# Antibody variants against a bacterial ester cyclase

The surface that this antibody Fv covers on its target, a bacterial ester cyclase, consists of a helix near the N terminus, the neighboring β-strands and the loop leading into them. It offers small nonpolar side chains, exposed backbone and a pair of acidic residues.

Target sequence: MMSNLSSLEITSEYVAALAAGDTERMNALRTPDFELDFVYGDASASGPLSSEETKQFWPSWLIGFPEMDYEVTRTIAAEDVVVTQWVFMGTHSQPLGPPIFEPVVKPTGRTIMFRGVSIYEISDGLITHETTYLDLATLMVELGIEP

Starting Fv: VH: EVQLVESGGGLVQPGGSLRLSCAASGFTLSRGYMNWVRQAPGKGLEWVGEIKPERNEYTTHYAESVKGRFTISRDDSKNSLYLQMNSLKTEDTAVYYCARLKEARNYGRNPDDNKAPWGQGTTVTVSS VL: DIVMTQTPLSLSVTPGQPASISCKSSQSLLADDAYTKLNWVLQKPGQSPQRLIYEVSNRDSGVPDRFSGSGSGTDFTLKISRVEAEDVGVYYCMQSLEGTTFGQGTKLEIK

Predicted complex (target, then binder):
């Protein structure tokens, strides 16, 4: 019976899929009632993304960075929860648009680098919730966008 | 095909200098920690040092036996790694390998990021 | 510096029989990413070294499943369930937590 990957193993597979741009694999690792909570700071009025909204989000982000690098620098793992600290690095060579950016951010050609923390909650071998804190100020400055 | 190829080995006198090169192909050197490892004749493997990628500001770390005499550098635009060896001693005689030794948890779009290639080695002989 | 100690340093095995190599580190190899940075490397006669196992128990691509790694903390083991002639060479354990340190090597020979 090979039914129980550890929370660490599931999270590692999810992050590898993210970095590979394999959104079908990412979708397969989330529950139908999954929520994605991006925490941008108090100025954001948006709530968590539903599972269906998350399916639209990742392709829109990943298309903007066909060459990217995603490093997990620290992990804290418990039975049902995994916390990762990470660094994203990517070259913005394709448009970034809805649902993430309106209006569309034209390709800047800039290589961006910013850090964050993600908290994954796992149940029955699938991710049920992600909370992600990221350095939005650095991201916006490096994309040439006023905050 | 992921490949590392060393060059620049040769015969040198004690106190001399030599520069080794390592050319990478089939993967992007820029994501990984890169290493030099040496093997003296009839001996085991000895780590020489490492250089970290750009996101870690290219910082280096050396074995005590070579610290102050050897310098590792990289040129990511040429996908190349270098070892500058100064003040060479007879005990530096070895085959020198460049290698990717560790899983850095550095995920990218290239599926070869999980590979740990070693070069074929280049021989350095330090003899008077 | 992290010291890696292998036993035995030499091993002579009848084909088809199991082999086991022990590796001890002077400190824990558990990293901040929650993985233990213990690896196994094989150098076959006349060849460059090649990694067999990373992070204690993960086989690299193309490594036969008769090779298995185990251990935790400071004590690690490489096992070959049935030794074959192609398995001859020198086996090194290698820590990759702080710089890199190799064990002394274990020479595996066929009886």
């Amino acid at each position: 019976m090979m039914s129980n990957l550890s929370s660490l193993e599931i999270t590692s597979e999810y992050v590898a899929a993210l970095a590979a741009g394999d959104t079908e694999r990412m979708n397969a690792l989330r529950t139908p009632d999954f929520e994605l909570d991006f925490v941008y700071g108090d100025a954001s009025a948006s709530g968590p993304l539903s599972s269906e909204e998350t399916k639209q989000f990742w392709p829109s982000w990943l298309i903007g960075f066909p060459e990217m690098d995603y490093e997990v620098t620290r992990t804290i793992a418990a039975e049902d929860v995994v916390v990762t600290q990470w660094v994203f690095m990517g070259t913005h060579s394709q448009p970034l648009g809805p649902p993430i950016f309106e209006p569309v951010v034209k390709p800047t050609g800039r290589t961006i680098m910013f850090r964050g923390v993600s908290i994954y909650e796992i149940s029955d071998g699938l991710i049920t919730h992600e909370t992600t804190y990221l350095d939005l100020a650095t991201l916006m400055v490096e994309l040439g966008i006023e905050p | 095909e992921v490949q590392l190829v060393e060059s620049g080995g040769g015969l040198v006198q004690p106190g001399g200098s030599l520069r080794l090169s390592c050319a990478a192909s089939g993967f992007t050197l820029s994501r990984g920690y890169m290493n030099w490892v040496r093997q003296a004749p009839g001996k085991g493997l000895e780590w020489v040092g490492e250089i970290k990628p750009e996101r870690n500001e290219y910082t280096t770390h050396y074995a005590e036996s070579v610290k102050g005499r050897f310098t590792i550098s990289r040129d990511d635009s040429k996908n190349s790694l270098y070892l500058q060896m100064n003040s060479l001693k007879t005990e530096d005689t070895a085959v020198y390998y460049c290698a990717r030794l560790k899983e850095a948890r550095n995920y990218g779009r290239n599926p070869d990021d999980n590979k740990a290639p070693w070069g074929q080695g280049t021989t350095v002989t330090v003899s008077s | 510096d992290i010291v890696m100690t292998q036993t035995p340093l030499s091993l002579s095995v009848t084909p088809g029989q199991p082999a086991s190599i022990s590796c001890k580190s002077s400190q824990s190899l558990l990293a901040d990413d929650a993985y233990t940075k213990l690896n196994w490397v094989l150098q076959k006669p006349g060849q460059s070294p090649q990694r067999l196992i990373y992070e204690v128990s993960n086989r690299d691509s193309g490594v036969p499943d008769r090779f298995s790694g185990s251990g935790s903390g400071t004590d690690f083991t490489l096992k070959i369930s049935r030794v074959e002639a192609e398995d001859v060479g020198v086996y090194y354990c290698m820590q990759s937590l702080e710089g890199t340190t190799f064990g002394q090597g274990t020479k595996l020979e066929i009886k």

Numbering is sequential along each chain, and antibody residues are labeled heavy or light. All structures and effects on binding come from computation, with no experimental measurement. Each candidate is made from, and compared with, the reference, meaning the best design up to that point.

## CDR-H2 and the target's strands

Candidate 1, heavy N56→Q, is predicted to be tolerated, with essentially unchanged binding. Asparagine at this CDR-H2 position only grazes target E71, and glutamine, the same amide on a longer linker, does likewise. Elsewhere, heavy R109 gains packing against target M68 while light D32 loses it against target R74. The starting design remains the reference.

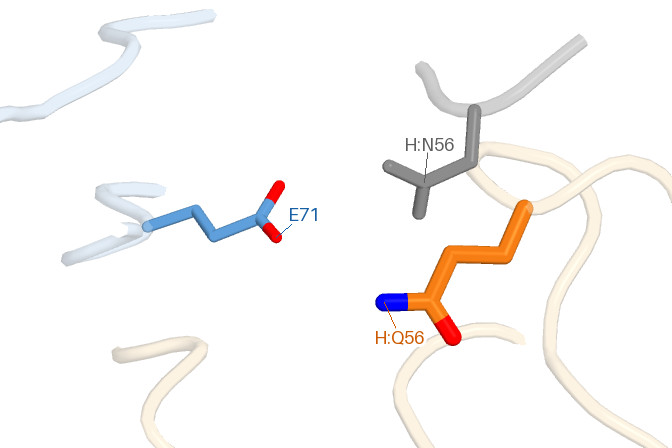
Heavy N56→Q beside target E71, with the old side chain in gray, the new one in orange and the target in blue. Dashes in these pictures mark polar contacts in a single prediction; the text follows the consensus of the predictions, so the two can differ.

Candidate 2, heavy E54→L, gives a predicted gain. The glutamate, also in CDR-H2, has only marginal contact with target M89, and the leucine has no persistent partner, although heavy R109 now rests against target M68. The contacts do not clearly explain the gain; removing a negative charge near a methionine and an acidic patch may help. This candidate becomes the reference.

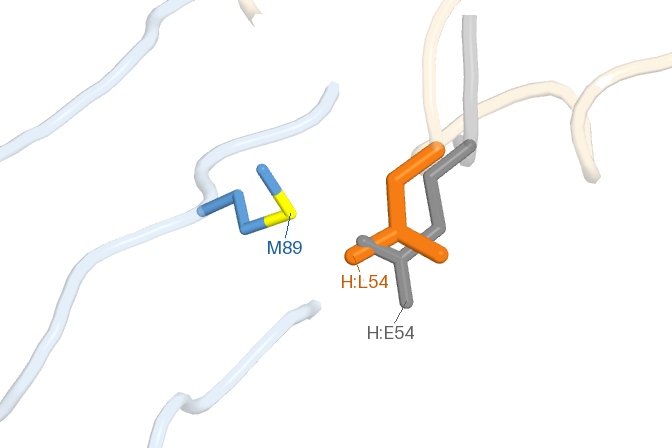
Heavy E54→L beside target M89.

## CDR-H3, CDR-H1 and CDR-L1 along the target backbone

Candidate 3, heavy R105→Q + heavy Y107→D, is predicted to be severely damaging. In the reference, these CDR-H3 residues form backbone hydrogen bonds with target V72 and Y70, respectively, and the tyrosine lies against target V15, A16, A19 and Y70. The variant cannot be placed reliably on the target. Aspartate probably suits that nonpolar patch poorly, but the two mutations cannot be separated, and neither is kept.

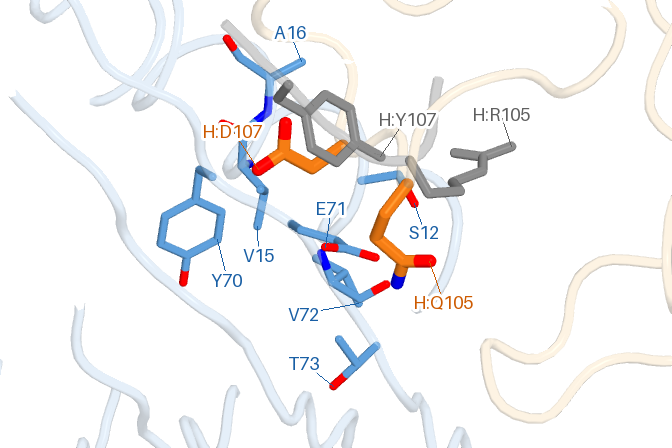
Heavy R105→Q + heavy Y107→D, overlaid on the reference pose, with target V15, A16, Y70 and V72.

With candidate 4, heavy R31→H + heavy R109→Q, predicted affinity decreases. In CDR-H1, histidine still lies against target D69, but trades the arginine's salt bridge for a hydrogen bond and loses the bond to the backbone of target M68. In CDR-H3, the arginine hydrogen-bonds to the backbone of target A19, L62 and F65 and contacts target A20, G21, P66 and M68. Glutamine manages only a backbone bond to target A19 and packing with target A20 and M68. Heavy R105 also loses its bond to target V72, while heavy L54 meets target M89. The thinner polar network probably accounts for the loss, and the reference stands.

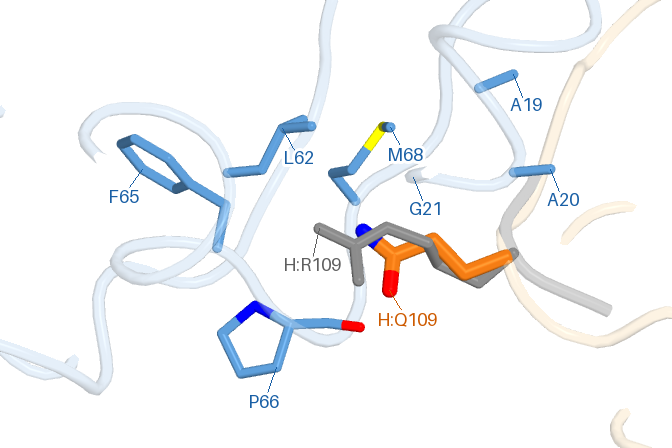
Heavy R109→Q among target A19, A20, L62, F65, P66 and M68.

Candidate 5, light A34→R, produces a large predicted loss. This CDR-L1 alanine fits against target L8 on the helix and target T75 on the strand. With arginine, no dependable binding geometry emerges, which suggests that the space suits a methyl group much better than a long, charged chain. Alanine stays.

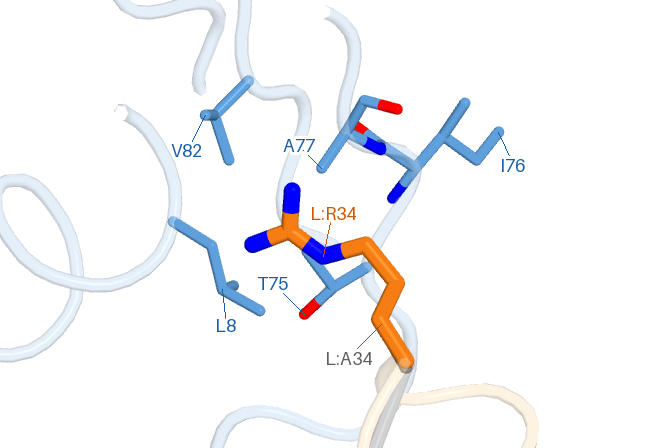
Light A34→R, superimposed on the reference pose, with target L8, T75, I76, A77 and V82.

Candidate 6, heavy R109→H, is predicted to bind far worse. Its placement is too uncertain to assign contacts. Histidine presumably lacks the reach and the multiple hydrogen-bond donors that let arginine engage the backbone of target A19, L62 and F65 together. This reading also fits the glutamine in candidate 4. Arginine is retained.

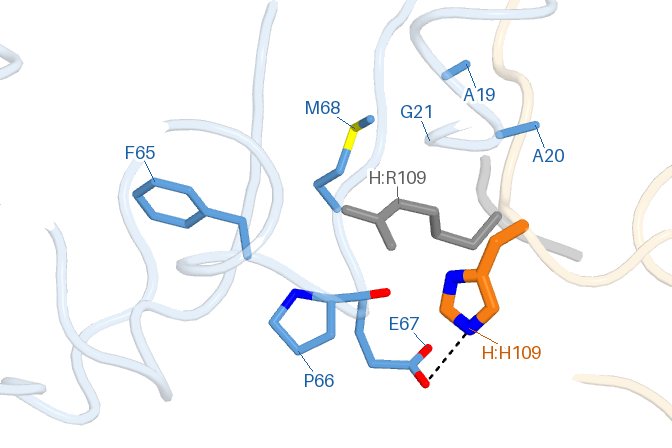
Heavy R109→H with target A19, A20, G21, F65, P66 and M68.

Candidate 7, light D33→Y, is predicted to diminish binding sharply. The aspartate hydrogen-bonds to target T75 through its own backbone, whereas the variant has no well-defined docking position. Tyrosine has the same backbone groups, so that contact alone does not explain the result. The ring may crowd the target or reshape CDR-L1. The mutation is dropped.

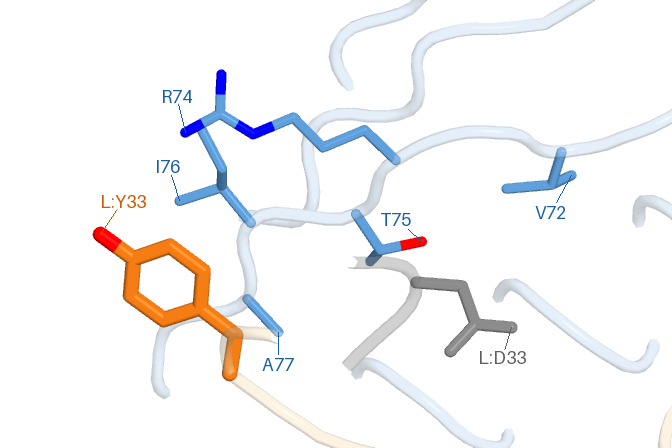
Light D33→Y, placed on the reference pose, with target V72, R74, T75, I76 and A77.

## The center of CDR-H3 and the CDR-L1 aspartates

Candidate 8, heavy N106→Y + heavy G108→V, is predicted to be advantageous. The asparagine only skims target D69, Y70 and E71, while tyrosine hydrogen-bonds to target D69 and packs against target D69 and E71. Valine, like glycine, stays at the fringe of target A19, A20, M68 and D69. Target S12 exchanges its hydrogen bond with light Y35 for bonds with heavy R105 and Y107. A broad ring with a donor hydroxyl plausibly suits the acidic strand, and valine may stiffen the loop, but neither effect is isolated. Both mutations enter the reference.

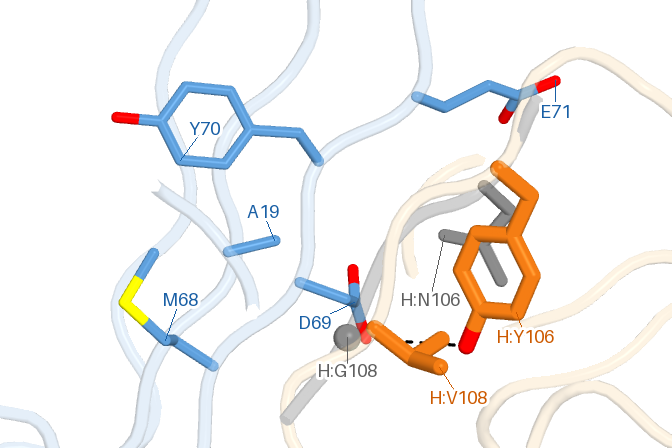
Heavy N106→Y + heavy G108→V with target A19, M68, D69, Y70 and E71.

For candidate 9, light D32→G, predicted affinity decreases steeply. Glycine preserves the backbone pairing with target T75 but gives up the packing against target R74. New hydrogen bonds from heavy R31 to target T91 and from heavy R109 to target A19 apparently do not compensate. A side chain here may both cover target R74 and restrain CDR-L1. The reference is unchanged.

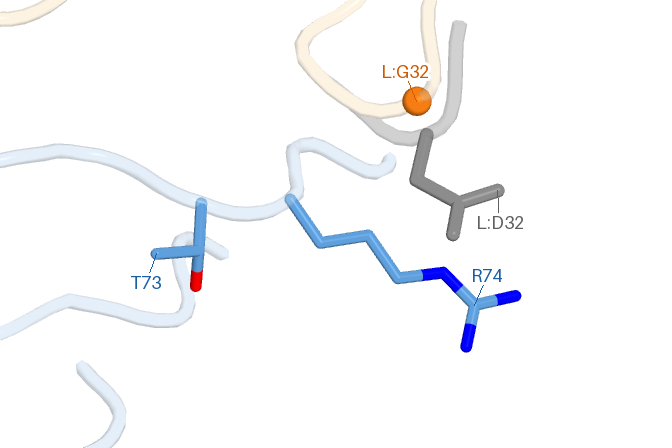
Light D32→G beside target T73 and R74.

Candidate 10, heavy Y107→E, is predicted to be highly damaging. The tyrosine now hydrogen-bonds to target S12, pairs with the backbone of target Y70 and covers target V15, A16, A19, Y70 and V72. Glutamate yields no trustworthy model of the complex and is not kept. This single mutation supports the inference from candidate 3 that a carboxylate, which is costly to bury, substitutes poorly for a ring on this surface.

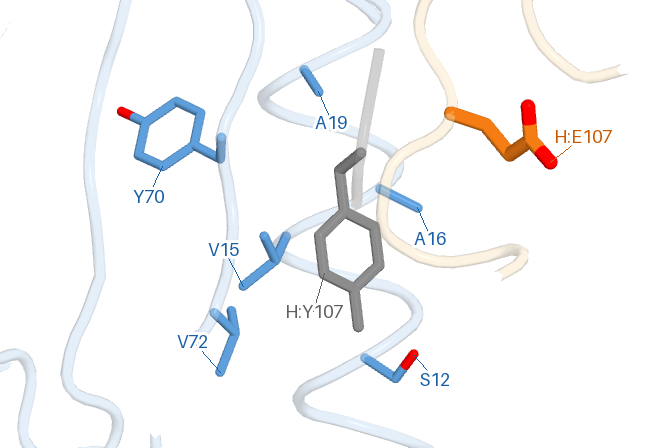
Heavy Y107→E, overlaid on the reference pose, with target S12, V15, A16, A19, Y70 and V72.

Candidate 11, heavy Y107→I + light D33→G, brings a large predicted loss. It alters both the ring on the target helix and the residue whose backbone bonds to target T75, and the resulting orientation is unresolved. Isoleucine is nonpolar but lacks the flat face of tyrosine, and glycine may loosen CDR-L1. Either or both could be responsible, and neither is carried forward.

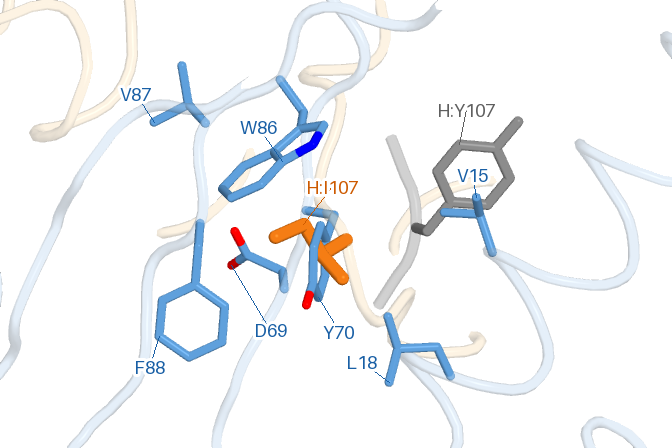
Heavy Y107→I, superimposed on the reference pose, with target V15, L18, D69 and Y70.

Candidate 12, heavy V108→L, is predicted to bind much worse. Valine only brushes target A19, A20, M68 and D69, yet the leucine variant has no reliable bound arrangement. Such light contacts offer little explanation. Since glycine and valine are both accommodated, the longer leucine may exceed the available room. Valine remains.

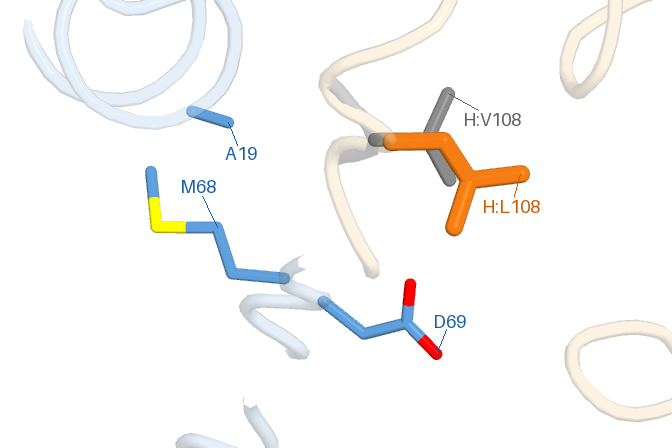
Heavy V108→L, placed on the reference pose, with target A19, M68 and D69.

## The CDR-H2 and CDR-L1 flanks

Candidate 13, heavy N56→H + light D32→Q, is predicted to boost binding. Histidine packs against and hydrogen-bonds to target E71, which asparagine scarcely reaches. Glutamine keeps the aspartate's packing with target R74 and backbone pairing with target T75, suggesting that a negative charge is dispensable there. Heavy R31 adds a hydrogen bond to target T91. The histidine contacts are a plausible source of the gain, although neither mutation is tested alone. The pair joins the reference.

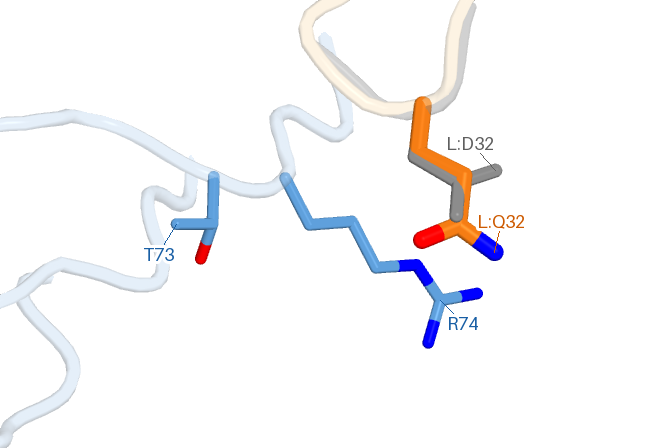
Light D32→Q beside target T73 and R74.

With candidate 14, light Y35→A, predicted affinity increases greatly. This CDR-L1 tyrosine rests against target L8, whereas alanine makes no lasting contact, and heavy R105 and Y107 lose their hydrogen bonds to target S12. These losses do not explain the gain. Removing the bulky ring may let neighboring loops settle with less strain. This candidate becomes the reference.

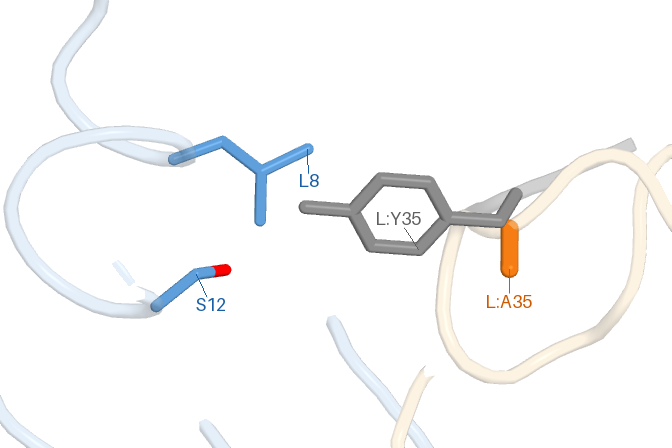
Light Y35→A beside target L8 and S12.

## The whole interface

The best design overall is candidate 14, which carries heavy E54→L + N56→H + N106→Y + G108→V and light D32→Q + Y35→A. It is predicted to bind far better than the starting Fv, and its interface is modeled with confidence.

Final Fv: VH: EVQLVESGGGLVQPGGSLRLSCAASGFTLSRGYMNWVRQAPGKGLEWVGEIKPLRHEYTTHYAESVKGRFTISRDDSKNSLYLQMNSLKTEDTAVYYCARLKEARYYVRNPDDNKAPWGQGTTVTVSS VL: DIVMTQTPLSLSVTPGQPASISCKSSQSLLAQDAATKLNWVLQKPGQSPQRLIYEVSNRDSGVPDRFSGSGSGTDFTLKISRVEAEDVGVYYCMQSLEGTTFGQGTKLEIK

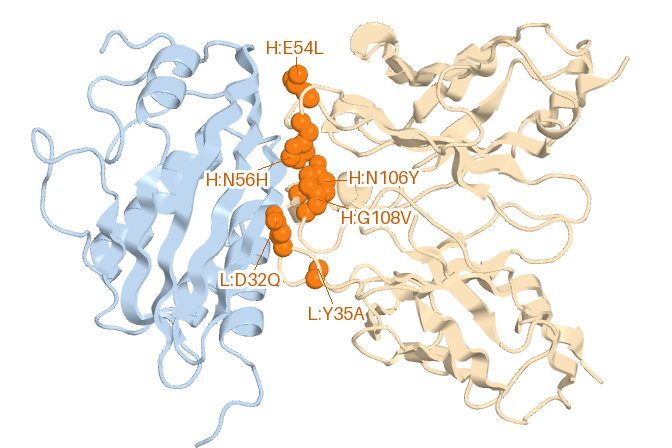
The final complex, with the target in pale blue, the antibody in pale orange and side chains that differ from the start as orange spheres.

The predictions favor an interface centered on CDR-H3. Tyrosine at heavy 107 covers the target's nonpolar helix face, arginine at heavy 109 reaches the backbone of target A19, L62 and F65, and heavy R105 and Y107 pair their backbones with the target strand. The acidic target D69 and E71 are best met by cationic or hydrogen-bond-donating side chains, here heavy R31, Y33, R55, H56 and Y106, while nonpolar heavy L54 lies against target M89.

In CDR-L1, they favor preserving the backbone bonds to target T75, a side chain such as glutamine or aspartate at light 32 to cover target R74, aspartate at light 33, and alanine at light 34 and 35. They argue against acidic residues at heavy 54 and 107, shorter replacements at heavy 109, leucine at heavy 108, glycine at light 32 and bulky side chains at light 33 to 35.